# Mutating a nanobody against bacterial arsenate reductase

Target, bacterial arsenate reductase: MSETLRIYHNARCSKSRAACALVREQGFEPEVVEYLKSPPSRSELAELLRKLGMPAVSIVRKGEDIYKSEYQGRELNEEQWLDAVVKHPILIERPIVVRGERAVVARPPERVLELLRD

Starting nanobody, numbered sequentially along the chain: QVQLQESGGGLVQPGGSLRLSCAASGRNLRGSYLGWFRQAPGKGREFVASILWLGGDTDYTDSVKGRFTISRDNAKNTMYLQMNNLKPEDTATYYCARDNDEDDIFDERGYDHWGQGTQVTVSS

Folding the sequences together gives this model.
């Protein structure tokens, strides 16, 4: 019994949809978390970043209107970026896929396949 | 590099049918979305339908549901839009495009590699 595969999902995002489809094509049923409707807590986000091995700024979507209006051109530290992403979940890069202690940003979507092997 | 070419447009009476094709050249589209957009004179491009190339996942704008069907033929690297029961308000230039990494599948900003367009005119 392997750990449940979780996908932090945005249904409007092509890469997020493709990641879900790839996982299901391989015979897995992911736990889908619509993070804009059920945003991760600060501690959950910190745990995601730990599993990814990535700083918060690296998962910030810089094309979003809120990034451009509030954050563009600013030098924030790690704690400040965590605060920004918690406040504005739209900033979270998607999809993030987690299985146990492993996680990837599935861009391209095929990166989810890395998590399907035990 | 992906290149897209639309075809199959034309003049048709209300209630008629047309099938649009979008021939894609280039790489494996398996993890990609392709979409149909349309642009009426004096308006912006609006979402019509999308399909995940992997298969099975399609979406339609409300005004075309039940009348339009999007499909693809993996062997021919071609996406189709079957348009039935056409109405005057369906008159537009129809474009196909491939998803990008920036925005959502229902907005033109989520797509690039736009084709040249094919005209559909529905009039009596």
């Amino acid at each position: 019994m392997s750990e449940t595969l979780r996908i932090y999902h945005n249904a409007r995002c092509s890469k997020s949809r493709a990641a879900c489809a790839l996982v299901r094509e391989q015979g897995f049923e992911p736990e889908v978390v619509e993070y804009l409707k059920s945003p991760p807590s600060r501690s959950e986000l910190a745990e995601l970043l730990r599993k990814l091995g990535m700083p918060a700024v690296s998962i910030v979507r810089k094309g979003e209107d809120i990034y451009k209006s509030e954050y563009q051109g600013r030098e924030l530290n790690e704690e400040q970026w965590l605060d920004a992403v918690v406040k504005h979940p739209i900033l979270i890069e998607r999809p993030i896929v987690v299985r146990g202690e492993r996680a990837v940003v599935a861009r391209p979507p095929e990166r989810v396949l890395e998590l399907l092997r035990d | 590099q992906v290149q897209l070419q639309e075809s199959g447009g034309g003049l048709v009476q209300p209630g008629g049918s047309l099938r649009l094709s979008c021939a894609a050249s280039g790489r494996n589209l398996r993890g990609s979305y392709l979409g149909w957009f349309r642009q009426a004179p004096g308006k912006g491009r609006e979402f019509v339908a999308s399909i995940l190339w992997l298969g099975g996942d399609t979406d339609y704008t409300d005004s075309v549901k039940g009348r339009f069907t999007i499909s693809r033929d993996n062997a021919k690297n071609t996406m189709y839009l079957q348009m039935n029961n056409l109405k005057p308000e369906d008159t537009a230039t129809y474009y196909c495009a491939r998803d990008n990494d920036e925005d959502d599948i229902f907005d033109e900003r989520g797509y690039d590699h736009w084709g040249q367009g094919t005209q559909v005119t529905v009039s009596s």

Nothing here was measured: all structures and all effects on binding are computational predictions.

## CDR3 near the target's K15 and R107

The first mutant carried D99P in the nanobody's CDR3, and my guess from the prediction was that it left binding about unchanged. D99 had formed a salt bridge with the target's K15 and had both hydrogen bonded to and packed against its S14. Proline kept only the packing. Elsewhere, the binder's E102 gained a salt bridge with the target's R61 and a backbone hydrogen bond to its R94, while binder D103 bonded to the backbone of S14. These gains may have offset the loss. The starting design remained the parent sequence.

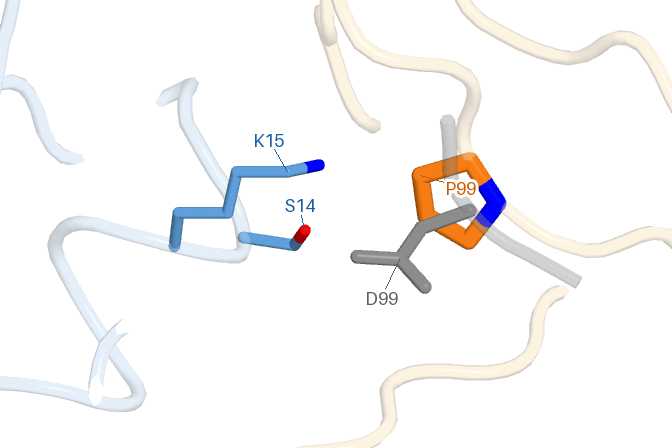
D99P beside the target's S14 and K15, with the old side chain in gray, the new one in orange and target residues in blue. In every panel, a dashed line is a polar contact in that particular model; the text goes by what most predictions agree on, which may be fewer bonds.

I'd call D101K, also in CDR3, a predicted loser for binding. Aspartate and lysine made the same backbone hydrogen bond to the target's R107, so the contacts did not explain the decline. Charge was a plausible cause, since a lysine here would sit near the target's positive K15 and R107. The mutation was dropped.

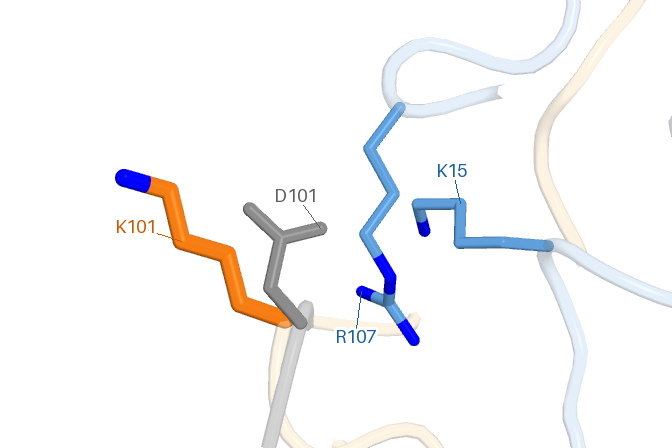
D101K with the target's K15 and R107.

## CDR2 and CDR1 along the target's helix

The CDR2 mutation D57Y was predicted to reduce affinity. D57 had formed a salt bridge with the target's R17, whereas tyrosine only grazed the target's R24. Giving up a charge pair for so little probably accounted for the result, and D57 stayed.

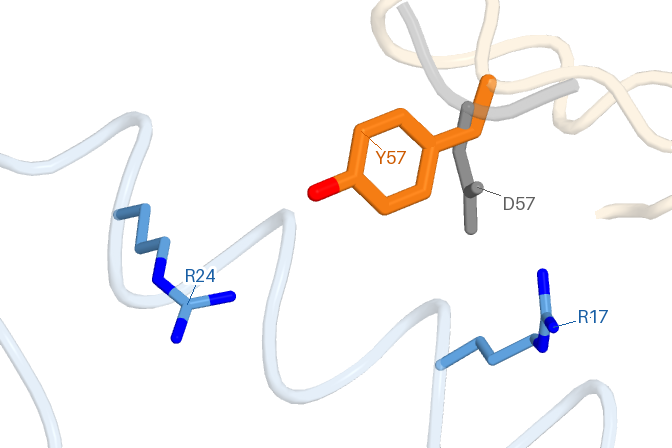
D57Y with the target's R17 and R24.

The modelled effect of R30Y, in CDR1, was detrimental. Arginine had paired with the target's E25, but tyrosine lay against the target's E110 instead, and the binder's L54 lost its packing on the target's A21. In this setting the ring apparently could not make up for leaving E25, so the parent sequence was retained.

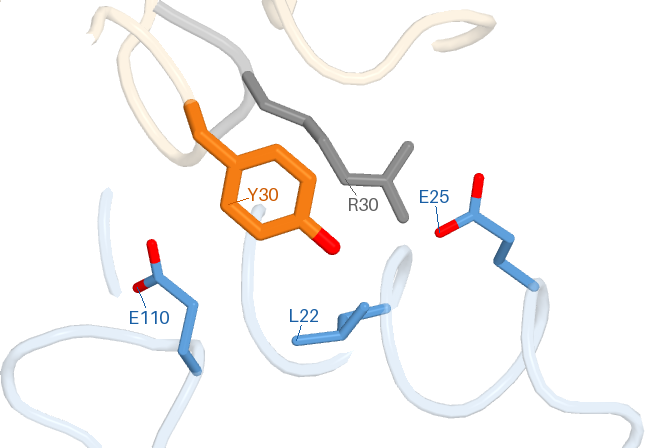
R30Y with the target's L22, E25 and E110.

## CDR3 against the target's loops

The complex bearing D104Q was predicted to be looser than that of the parent sequence. The binder's D104 had packed against the target's R12 and formed a salt bridge with it, while neutral glutamine made only glancing contact. In addition, binder D101 lost its backbone hydrogen bond to the target's R107, and binder D103 came close to the like charge of the target's E93. The aspartate seemed to help hold the loop in place, and it was kept.

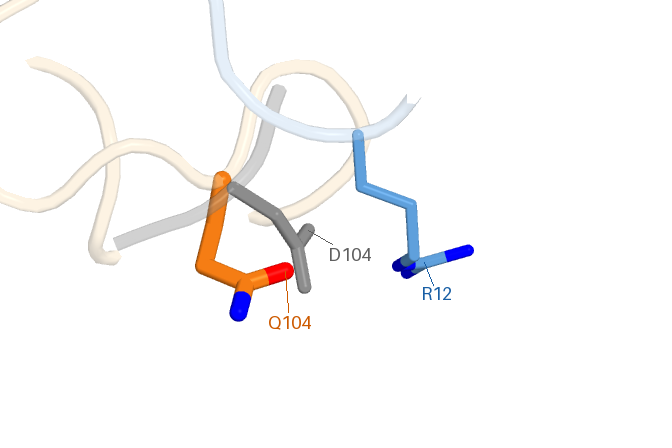
D104Q with the target's R12.

With E102Y in CDR3, predicted binding improved relative to the parent sequence. Position 102 kept its backbone hydrogen bond to the target's R61, a contact that needs no particular side chain. The binder's R109 gained a salt bridge with the target's D65, although binder L54 stopped packing on the target's E25. Removing a negative charge near the target's acidic E64 and D65 may also have helped. This mutant became the parent sequence.

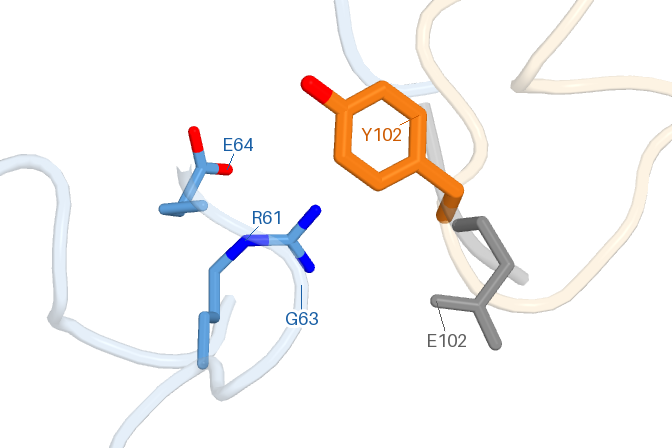
E102Y with the target's R61, G63 and E64.

For I105W, my guess from the model was that it weakened binding greatly. The binder's I105 had packed against the target's R12, S14 and R17, with a hydrogen bond between its backbone and that of R12. With tryptophan, no reliable arrangement of the complex emerged. The large indole ring was probably too bulky for this site, and isoleucine stayed.

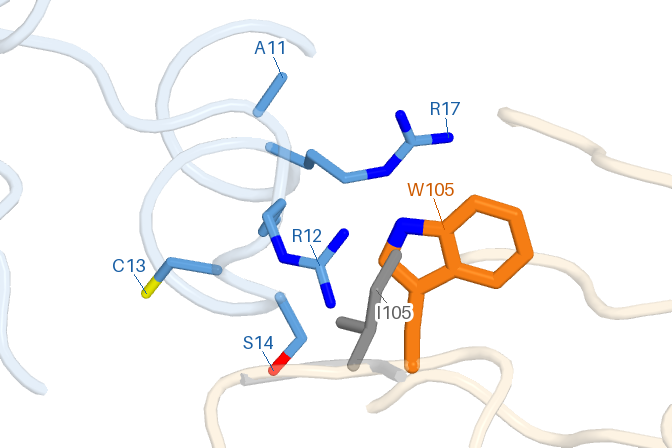
I105W with the target's A11, R12, C13, S14 and R17.

## Contacts across the CDRs

I'd call Y33R+D103E+F106K+R109G a heavy loser in predicted binding. In the parent sequence, Y33 of CDR1 had packed on the target's S14 and R17. In CDR3, F106 had rested on the target's R12, and R109 had paired with its D65. The binder's D103 had been especially well connected: it formed salt bridges with the target's R61, R94 and R107, packed on C13 and K15, and shared a backbone hydrogen bond with S14.

The mutant could not be placed on the target with confidence. It brought positive charges toward target arginines, lengthened a closely fitted acid and removed the partner of D65. Any of these could have done harm, so no single mutation could be blamed, and none was carried forward.

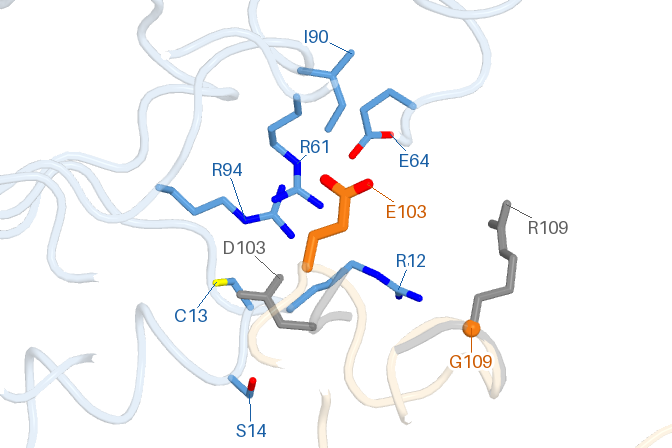
D103E and R109G laid onto the pose of the parent sequence, with the target's R12, C13, S14, R61, E64, I90 and R94.

The next mutant, D57E+D101T+F106L+R109F, was predicted to reduce affinity sharply. The original residues had supplied, respectively, a salt bridge with the target's R17, a backbone hydrogen bond to R107, packing on R12 and a salt bridge with D65. Again the model found no dependable binding mode. Like the previous mutant, this one replaced both F106 and R109 of the binder, which cast suspicion on those positions without isolating either. The parent sequence stood.

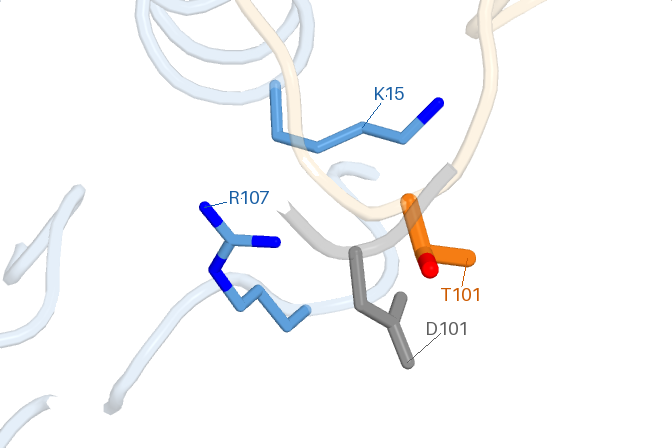
D101T with the target's K15 and R107.

The computed effect of Y33Q in CDR1 was favorable. Tyrosine had packed on the target's S14 and R17, while the slimmer glutamine touched only S14. The binder's L52 now packed on R17, and its Y102 packed against and hydrogen bonded to the target's E64. There were losses too: binder D57 gave up its salt bridge with R17, which was evidently dispensable here, and binder D103 lost its backbone bond with S14 and its salt bridge with the target's R61.

Removing the ring may have let the loops settle more comfortably, though such a mixed exchange did not clearly explain the gain. Y33Q joined E102Y in the parent sequence.

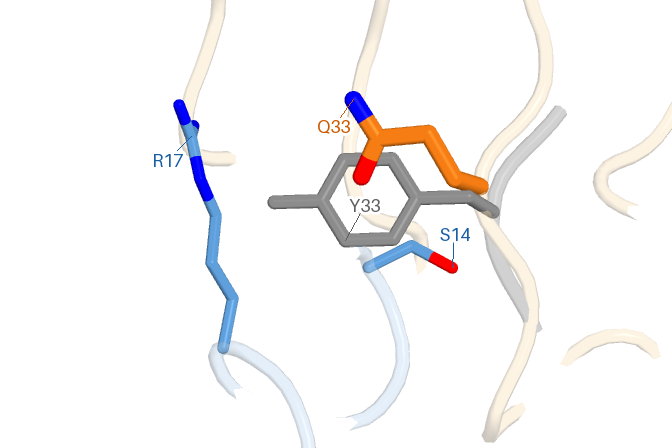
Y33Q with the target's S14 and R17.

The complex bearing G31L+L54I+D99P+N100G was predicted to be tighter than that of the parent sequence. In CDR1, G31 had scarcely reached the target's A18, P109 and E110, whereas leucine packed on L22 and E110. In CDR2, I54 kept the old leucine's packing on the target's A21 and L22 and added E25. In CDR3, P99 again packed on the target's S14 without the aspartate's polar contacts, and G100 preserved the backbone hydrogen bond to K15.

Elsewhere, binder N28 gained a hydrogen bond to the target's E110 and binder D101 a salt bridge with R107, while binder I105 lost its packing on the target's C13. Fuller nonpolar coverage around the target's L22 was an attractive explanation, but the credit belonged to the set, since only D99P had been tried alone and it had been neutral. All four mutations entered the parent sequence.

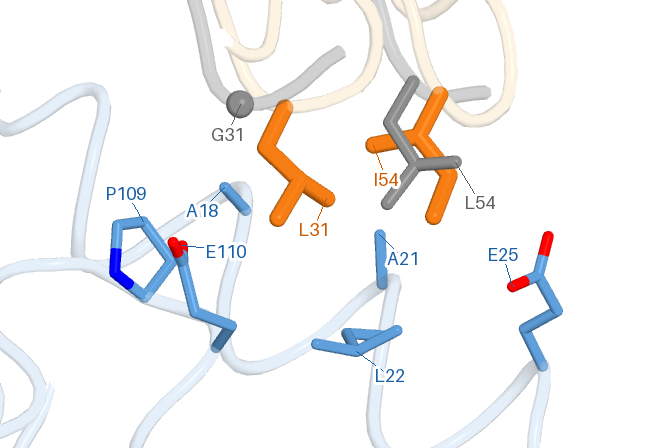
L54I and G31L with the target's A18, A21, L22, E25, P109 and E110.

## CDR3 around the target's R12 and S14

With F106Y, predicted binding stayed about level with the parent sequence. Tyrosine preserved the packing on the target's R12, and its hydroxyl allowed a hydrogen bond to the target's R17. A new hydrogen bond often gains little when it replaces bonds to water, which may have been the case here. F106 was retained.

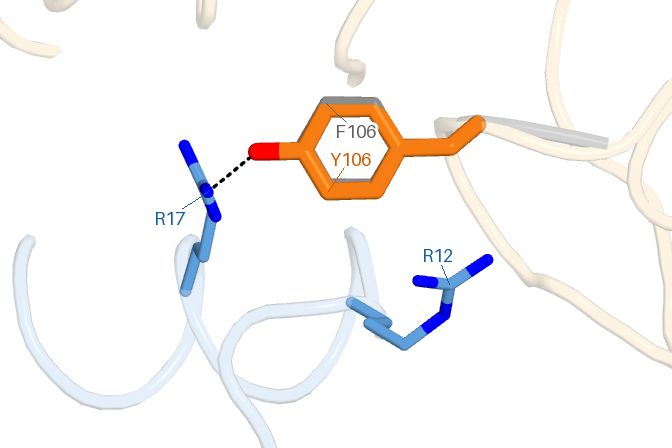
F106Y with the target's R12 and R17.

My guess from the prediction was that P99Y weakened binding severely. Tyrosine still packed on the target's S14, but the surrounding contacts shifted. The binder's G100 and D101 lost their backbone hydrogen bonds to the target's K15 and R107, and binder N28 lost its bond to the target's E110. A new salt bridge from D101 to K15 did not compensate. Since both aspartate and proline had been tolerated, the likely problem was a bulky ring displacing the loop. Proline stayed.

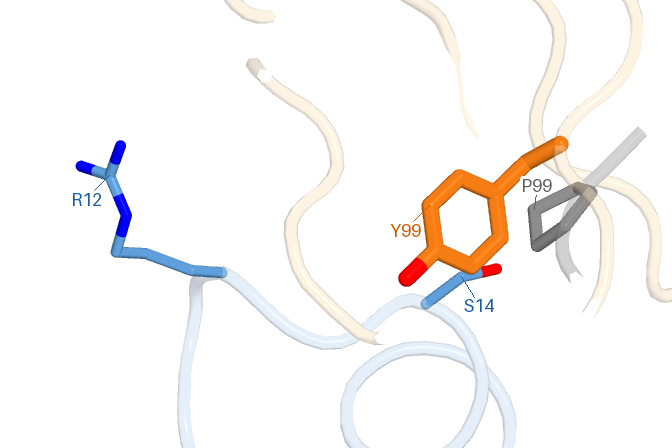
P99Y with the target's R12 and S14.

I'd call F106D a clear loser, with a large predicted drop in binding. Aspartate replaced the ring's packing on the target's R12 with a salt bridge. The binder's D103 also gained salt bridges with the target's R94 and R107 and a backbone bond with S14. However, binder D101 lost its salt bridge with R107, and binder Y102 lost its packing on the target's G63 and its hydrogen bond to E64.

Together with F106Y, this suggested that position 106 needed a broad aromatic face against the arginine more than an opposite charge. The mutation was discarded.

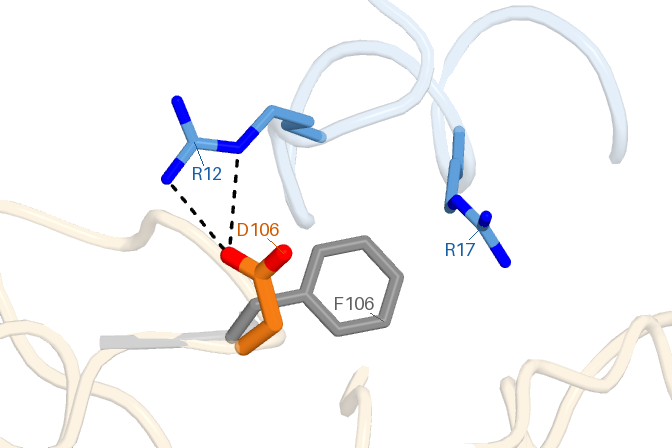
F106D with the target's R12 and R17.

The I105L mutant was affinity-neutral in the model. Leucine reproduced isoleucine's backbone hydrogen bond with the target's R12 and its packing on R12, S14 and R17, although binder Q33 no longer touched S14. Set beside I105W, this suggested that size mattered more here than branching. The parent sequence kept I105.

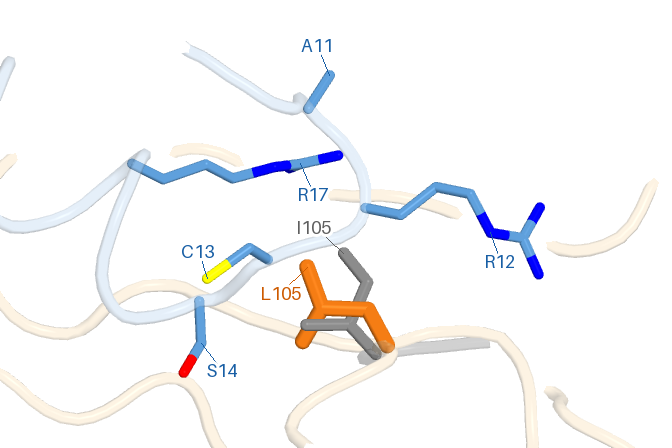
I105L with the target's A11, R12, C13, S14 and R17.

## CDR1 beside the target's E25

When R30Y was tried on the current parent sequence, its predicted effect was neutral. Tyrosine replaced the arginine's salt bridge with a hydrogen bond to the target's E25 and packing against it. In the starting design, the same mutation had abandoned E25 and done worse. Intervening changes, perhaps the neighboring L31, may have redirected the ring, a reminder that a mutation's effect can depend on its background. R30 was kept.

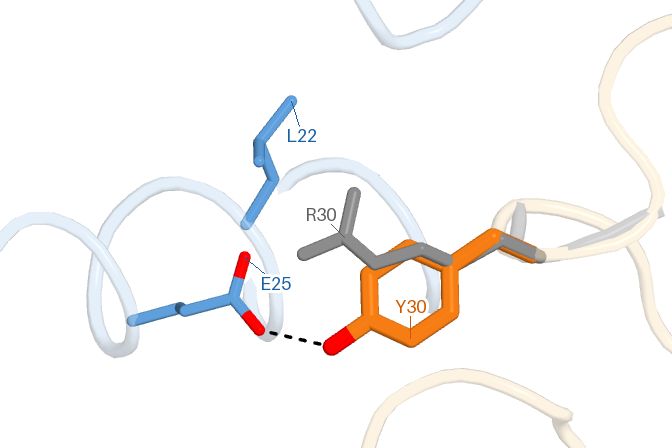
R30Y with the target's L22 and E25.

## The whole interface

The best design carried G31L+Y33Q+L54I+D99P+N100G+E102Y. It was predicted to bind far better than the starting nanobody, and its interface was modelled with confidence.

Its sequence: QVQLQESGGGLVQPGGSLRLSCAASGRNLRLSQLGWFRQAPGKGREFVASILWIGGDTDYTDSVKGRFTISRDNAKNTMYLQMNNLKPEDTATYYCARPGDYDDIFDERGYDHWGQGTQVTVSS

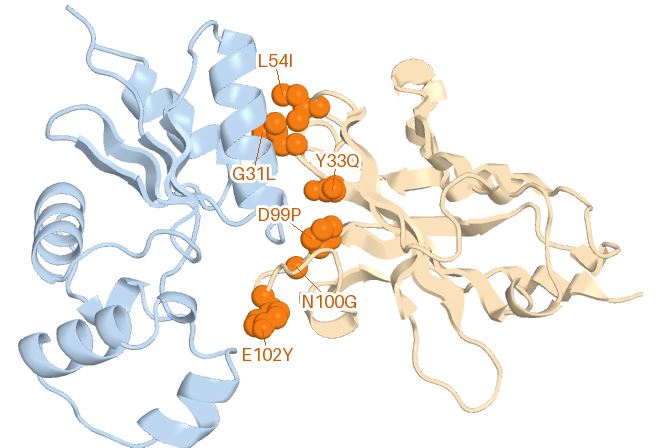
The final complex, with the target in pale blue, the binder in pale orange and the side chains that differ from the start as orange spheres.

The predictions favored a binder that met this target's basic surface with well-placed acids. Binder D101, D103, D104 and D59 paired with the target's R107, K15, R12 and R17, respectively, while binder R109 answered the acidic D65. At binder position 102, tyrosine was preferred to glutamate beside the target's G63 and E64. At position 30, either arginine or tyrosine served as long as it engaged the target's E25.

Shape mattered as well. The models favored a medium aliphatic side chain at binder position 105, an aromatic ring at 106, a compact residue at 99 and glutamine over tyrosine at 33. Binder L31 and I54, adopted as part of a set, covered the helical patch around the target's L22. The predictions argued against bulky rings at 99 and 105, tyrosine at 57, a positive charge at 101, removal of the charge at 104, and trading the ring at 106 for a salt bridge.